Tuning a minibinder against human C11orf68

The target was the human UPF0696 protein C11orf68: EDGFTAEHLAAEAMAADMDPWLVFDARTTPATELDAWLAKYPPSQVTRYGDPGSPNSEPVGWIAVYGQGYSPNSGDVQGLQAAWEALQTSGRPITPGTLRQLAITHHVLSGKWLMHLAPGFKLDHAWAGIARAVVEGQLQVAKVSPRAKEGGRQVICVYTDDFTDRLGVLEADSAIRAAGIKCLLTYKPDVYTYLGIYRANRWHLCPTLYESRFQLGGSARGSRVLDRANNVELT

The starting design was a helical minibinder of 85 residues: SPEEIREEIEELLEKAEELLEEAEKLFKEGVDPRKARELLMEVFKLLWEALRLAEKLGNRELLSRAWELIRRAWQLLLKLRELLK

Computed backbone of the complex, before any changes:
């Protein structure tokens, strides 16, 4: 409705990180249990705050699947924040290279492909496909937002461990497409998320690094990917 | 009117700053970090509305005040995330 919808959602998403998560962890749970878990907790029915009649009675921040190879590593987020504050007060220019260097220096290199879907069968089907790809080892980790009280689109985040590794990011895009996903994907490094840098920012930075569009008969990976920072197609 | 819009922005910023100061105090004292989070979510709501109105008005000073409060609020939100995650 307003011009800051993405910013509202980002703050809500950060707050959601602080509530309990519903997690299927392939490192400790047999793969054969995945389908039952997906049926119990479809993201279109799991509610953010535990509404009556939903499968959860308590707040749920995120629904997540961790792959066999998932190794949690947030990096030095506190150091990143401190360095960012110092830069903002230093008078030095803030550029995309600045953000890239901050991320490298503090080892906050993760990023995610994002897709936004309305609640319902399509969301639940897409999530199930992604969850299976994670458990099967084609993807490392993914999460999906629960249903909000107000309704509206939910988000599936598919993580990669290093946004500076272009090939790794493109391989994740291909794995998402192989799971049958045809919607628009956008890729955002976590450094932008942690520093609160969104589309409407003071430095004219572009937090969306890549955009992926499904394409039959296009690239070998089944999609057409645009580098948003340099406005260059990567086919 | 422009003056009514300016007055609304001022009220939003004043309230947001009051809540932000309360949230910062709760965090610093280590008391009830979940309440601090709840206050922060209200702060952001007020600040995004203030920004929206300040952009319509084209008021550079009010925009700057709103962005500074957003910076403080986001810094605290990230600290809370690191504490509570």
């Amino acid at each position: 409705e307003d011009g800051f919808t993405a910013e509202h959602l980002a703050a809500e998403a950060m707050a959601a990180d602080m509530d309990p998560w519903l997690v299927f962890d392939a490192r400790t749970t047999p793969a054969t249990e995945l389908d039952a878990w997906l049926a119990k907790y479809p993201p279109s029915q799991v509610t953010r705050y535990g509404d009556p009649g939903s499968p959860n009675s308590e707040p749920v921040g995120w629904i997540a699947v961790y792959g066999q190879g998932y190794s949690p590593n947030s990096g030095d987020v506190q150091g990143l924040q401190a360095a960012w504050e110092a830069l903002q007060t230093s008078g030095r220019p803030i550029t995309p290279g600045t953000l890239r260097q901050l991320a490298i220096t503090h080892h906050v290199l993760s990023g995610k492909w994002l897709m936004h879907l309305a609640p319902g069968f399509k969301l639940d089907h897409a999530w199930a496909g992604i969850a299976r790809a994670v458990v099967e080892g084609q993807l490392q980790v993914a999460k999906v937002s629960p249903r909000a009280k107000e309704g509206g689109r939910q988000v599936i985040c598919v993580y990669t461990d290093d946004f500076t590794d272009r090939l790794g990011v493109l391989e994740a895009d291909s794995a998402i497409r192989a799971a049958g996903i045809k919607c628009l994907l956008t890729y955002k490094p976590d450094v932008y998320t942690y520093l609160g840098i969104y589309r409407a920012n003071r430095w004219h930075l572009c937090p969306t690094l890549y955009e992926s569009r499904f394409q039959l008969g296009g690239s070998a990976r089944g999609s057409r990917v645009l580098d948003r920072a340099n406005n260059v197609e990567l086919t | 009117s422009p003056e009514e819009i300016r007055e609304e922005i001022e009220e939003l910023l004043e309230k947001a700053e009051e809540l932000l100061e309360e949230a910062e105090k709760l965090f610093k004292e280590g008391v009830d970090p979940r309440k601090a989070r709840e206050l922060l979510m209200e702060v952001f709501k007020l600040l995004w509305e203030a920004l929206r109105l300040a952009e319509k008005l084209g008021n550079r000073e009010l925009l700057s005040r709103a962005w500074e409060l957003i910076r403080r609020a986001w810094q605290l939100l990230l600290k809370l995330r690191e504490l509570l995650k």

The site centred on a target helix carrying H8, A11, M14 and M18, flanked by loop residues F4 and D19. Beside it lay a second target surface, formed by the helix around Q81 and the stretch around Y194. The binder's helix 2 ran along the first surface, while helix 3 spanned both. All structures and binding changes here are computed, reflecting a model's assessment of each interface rather than any measurement.

The first mutant, L51F+S64E, was predicted to bind the target worse than the starting design. On binder helix 2, L51 had rested against target F4, but the phenylalanine found no stable partner, and binder W48 lost F4 too. On helix 3, E64 formed a salt bridge to target R202 where serine had made no lasting contact. The bulkier ring may have disturbed the packing around F4, though the two mutations were not separated. The starting design remained the current lead.

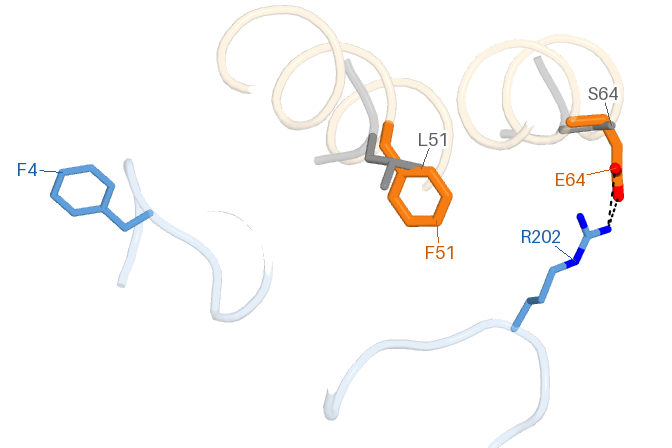
L51F+S64E with target F4 and R202, showing old side chains in gray, new ones in orange and target residues in blue. Dashes in these pictures mark polar contacts in a single prediction; only those that persist from model to model count as bonds in the text.

With R52V+L78S present, the binder's hold was predicted to loosen greatly. On helix 2, V52 kept the arginine's contact with target F4 but no longer reached D2. On helix 3, L78 had nestled among target M14, V77, Q81 and Y194, whereas serine lost V77 and only grazed the others. A small polar side chain probably suits this largely nonpolar patch poorly, although R52V may share the blame. Neither was kept.

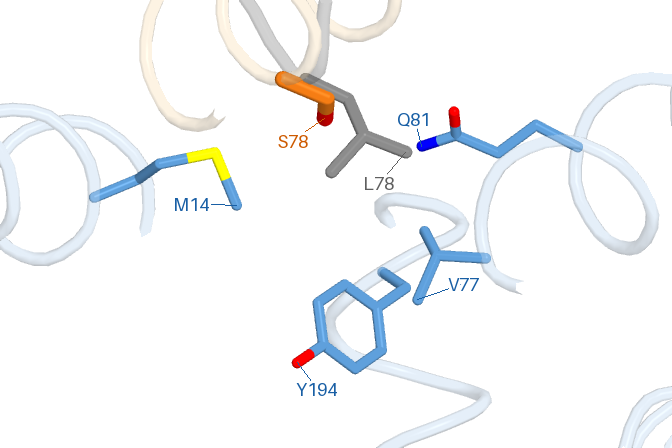
L78S with target M14, V77, Q81 and Y194.

When the binder took on I70V, its modelled engagement was greatly enhanced. Neither isoleucine nor valine at this helix 3 position touched the target consistently. Elsewhere, binder W48 gained a hydrogen bond to target H8, and binder W67 lost contact with target R202. Removing a methyl group may have let the helices settle differently, a reminder that positions outside the interface can matter. This mutant became the current lead.

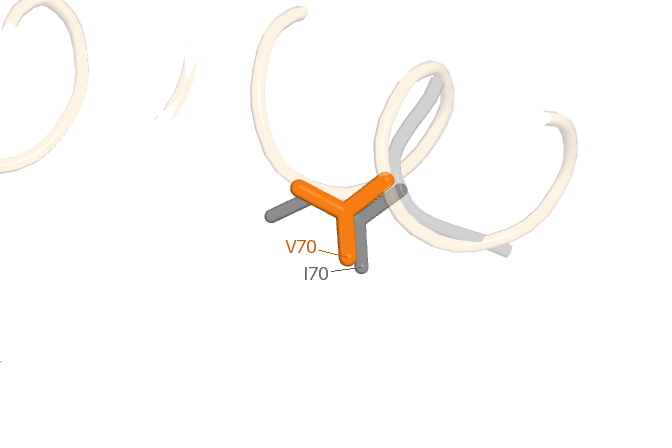
I70V, with no target residue near enough to draw.

The S64E+V70I+L80F mutant was predicted to bind far worse than the current lead. On helix 3, L80 had lain against target M18, which phenylalanine merely brushed, and positions 64 and 70 stayed out of steady contact. Binder R34 lost a hydrogen bond to the backbone of target M18, while binder K45 and E55 parted from target H8 and F4, respectively. Undoing I70V plausibly contributed, so the drop cannot be assigned to L80F alone.

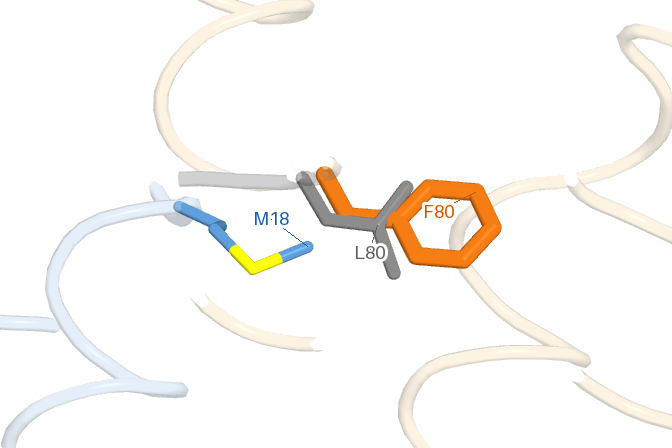
L80F with target M18.

With S64E+V70I+R72E in place, the computed hold on the target loosened sharply. None of these helix 3 positions had a stable target partner before or after. Binder W67 regained target R202, but binder K45 lost its contact with target H8, and binder W48 and R34 lost their hydrogen bonds to target H8 and M18. Any effect of the added negative charge was entangled with the return of isoleucine.

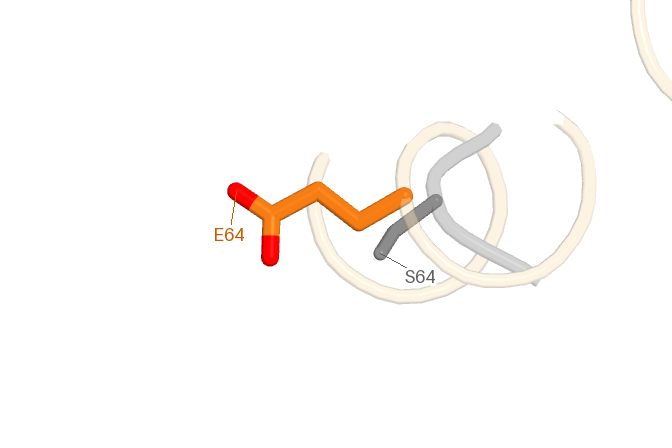
S64E, with no target residue within drawing range.

Once the binder carried P33Y+S64E+V70I, its predicted engagement was impaired. Position 33 on helix 2 stayed clear of the target as either proline or tyrosine, as did position 70 with either side chain. Binder E64 formed a salt bridge with target R202, which W67 also touched, yet binder W48 again lost its hydrogen bond to target H8. A new charge pair evidently did not guarantee a better interface.

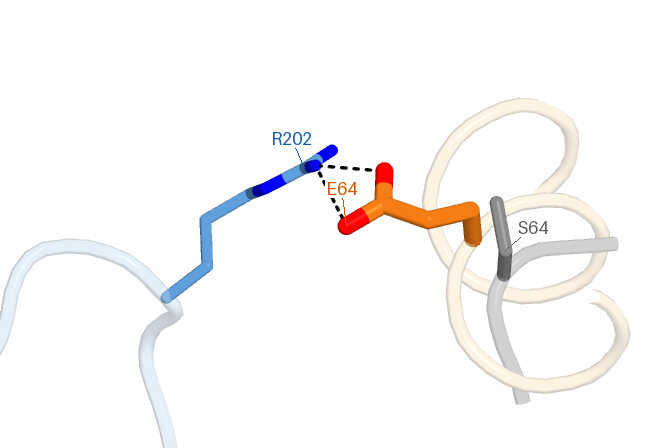
S64E with target R202.

As for E38M+S64E+V70I, it was expected to bind worse. Methionine at position 38 on helix 2 made no lasting target contact, just like the glutamate before it, and neither did the other mutated residues. Binder W67 regained target R202, and the hydrogen bond from binder W48 to target H8 disappeared. Every mutant restoring I70 had fared worse, consistent with a preference for valine, although each also carried S64E. The current lead still held only I70V.

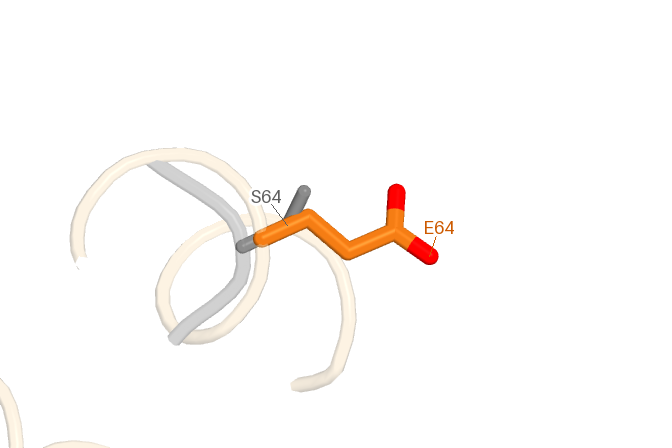
S64E, shown without target residues because none lay close enough.

Provided K45L+R71Q+Q75M was present, the binder's hold was predicted to tighten. On helix 2, L45 leaned on target H8 as lysine had. On helix 3, Q71 traded the arginine's salt bridge with target E85 for hydrogen bonds to target W84, Q88 and the L195 backbone, plus contact with W203. Binder M75 kept the backbone hydrogen bond to target Q81, while its side chain left target E85 for Q81, W84 and L195. A neutral amide and a flexible nonpolar chain may suit this partly aromatic surface, but no mutation was tested singly. All three joined I70V in the current lead.

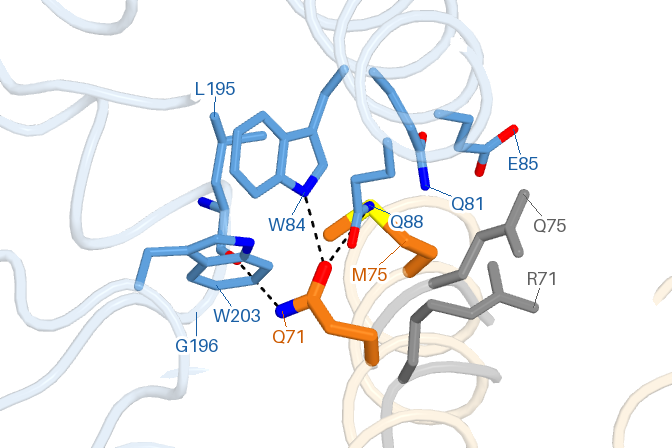
R71Q+Q75M with target Q81, W84, E85, Q88, L195 and W203.

When the binder took on L26K+K79R, its modelled engagement was essentially preserved. Position 26 on helix 1 had no regular target contact either way. On helix 3, R79 retained the lysine's contact with target Q81 and added a salt bridge to E85. Charge pairs compete with water, which may explain why this one brought no clear gain. The current lead was unchanged.

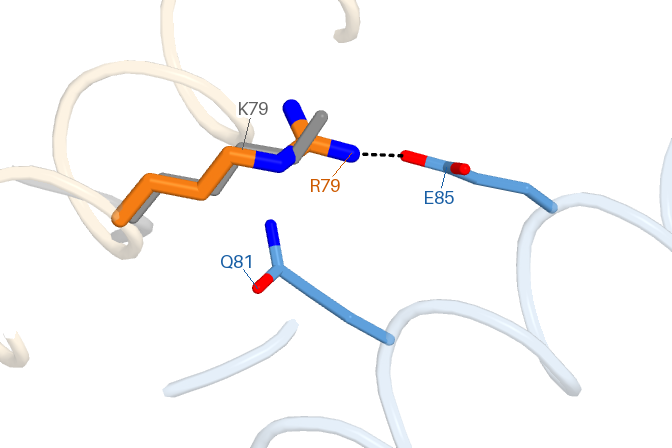
K79R with target Q81 and E85.

The W67L mutant was predicted to bind worse. The tryptophan on helix 3 had spanned target F4, A200 and R202, but leucine reached only R202. Binder Q71 also lost its hydrogen bonds to target W84 and Q88 and its contact with W203. The broad indole ring probably bridged the two target loops and helped position its neighbour, so W67 stayed.

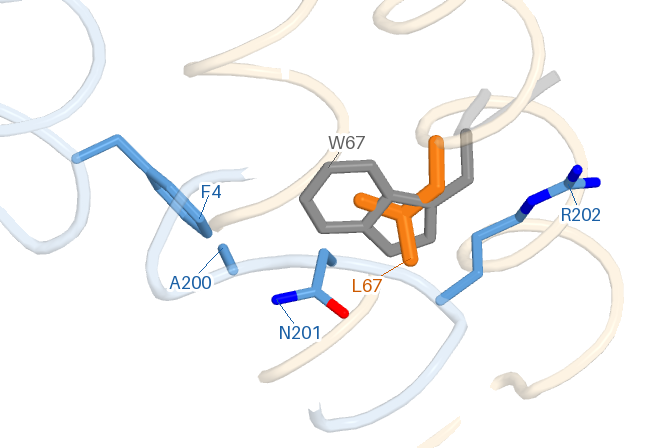
W67L with target F4, A200, N201 and R202.

With L78V present, the predicted hold stayed about the same. Valine on helix 3 kept target Q81 and Y194 but gave up M14 and V77. Binder R81 gained a hydrogen bond to target Y194, while binder Q71 and W74 lost their links to target Q88 and L195, respectively. Set beside the earlier serine mutant, this suggested that position 78 could shrink if it stayed nonpolar. The current lead was not replaced.

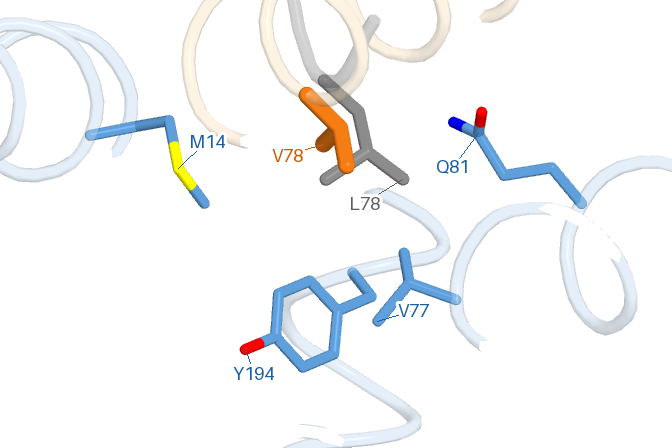
L78V with target M14, V77, Q81 and Y194.

Once the binder carried R60E, its computed engagement was largely preserved. Neither charge at this helix 3 position engaged the target steadily. Binder W67 picked up target N201, and binder K85 lost a hydrogen bond to target S74. The charge reversal seemed tolerated but was not carried forward.

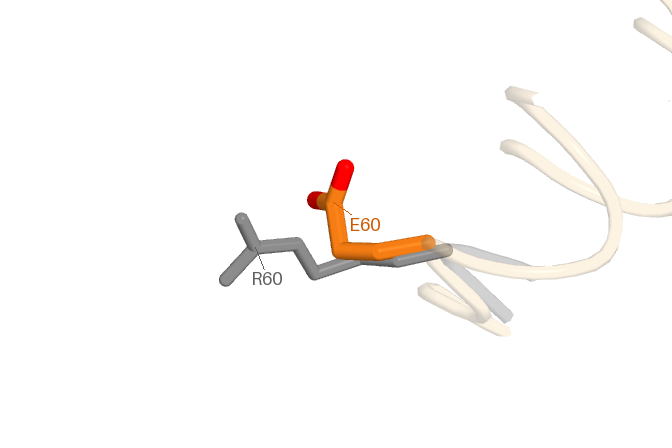
R60E, with no target residue close enough to show.

The L26K+L78V+L84Y mutant was predicted to bind slightly better. Binder K26 remained off the interface, and V78 kept the leucine's contacts with target M14, Q81 and Y194, though not V77. Near the end of helix 3, Y84 only skimmed target M18, where leucine had sat snugly. Binder L77 and R81 also left M18, the former gaining target A15 and the latter a hydrogen bond to target Y194, while binder Q71 lost its bond to target Q88. These exchanges do not clearly explain the small gain or single out its cause. The mutant became the current lead.

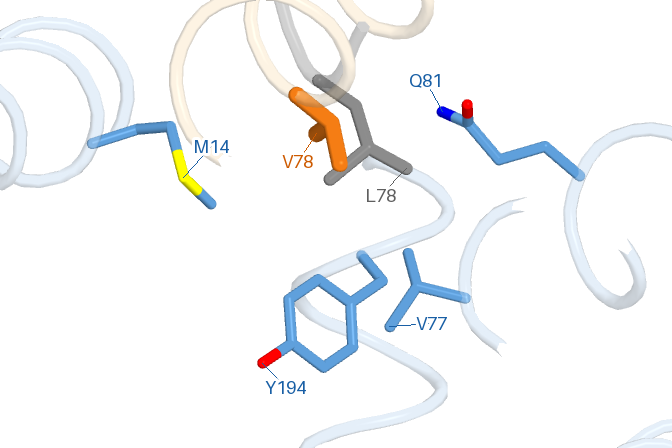
L78V among target M14, V77, Q81 and Y194.

With Q71W in place, the binder's hold was expected to stay roughly level. Glutamine had hydrogen bonded to target W84 and the L195 backbone and touched W203. Tryptophan instead lay against target W84, E85 and Q88, and binder V78 lost target Q81. Packing by the large ring may have offset the missing hydrogen bonds. Q71 was retained.

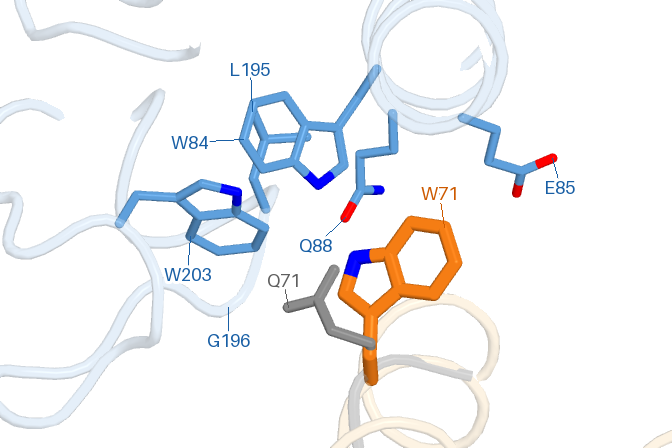
Q71W with target W84, E85, Q88, L195 and W203.

The best design carried L26K+K45L+I70V+R71Q+Q75M+L78V+L84Y and was predicted to bind far better than the start, with a confidently modelled interface. Its sequence was: SPEEIREEIEELLEKAEELLEEAEKKFKEGVDPRKARELLMEVFLLLWEALRLAEKLGNRELLSRAWELVQRAWMLLVKLRELYK

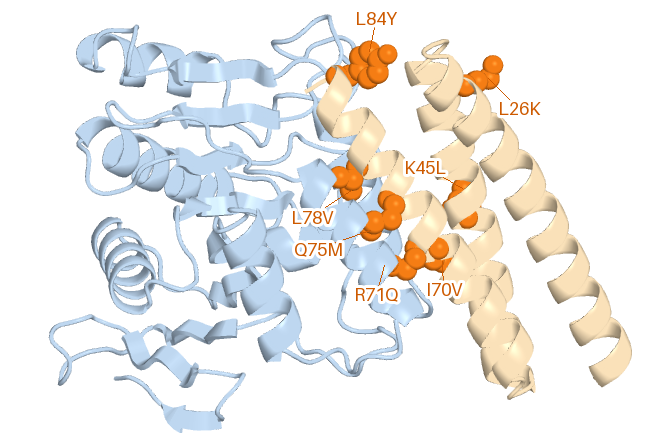
The final complex, with the target in pale blue, the binder in pale orange and side chains that differ from the start as orange spheres.

For this target, the predictions favored a mostly nonpolar binding face with polar anchors. On binder helix 2, M41, F44, L45, W48 and L51 covered the target from F4 to E12, while R34 and R37 paired with target D19. On binder helix 3, W74 and L77 gathered around target A11 and M14, L80 met target M18, and R81 paired with target D17. Most of these were never varied, so their importance is inferred from the structures.

The clearest predicted preferences in the binder were valine over isoleucine at 70 and tryptophan over leucine at 67. Leucine at 45, glutamine at 71 and methionine at 75 were favored as a set, with tryptophan also tolerated at 71, and either leucine or valine served at 78. The predictions argued against shrinking W67 or restoring I70. Less certainly, since these came only in combinations, they also disfavored serine at 78, phenylalanine at 51 or 80, and glutamate at 64.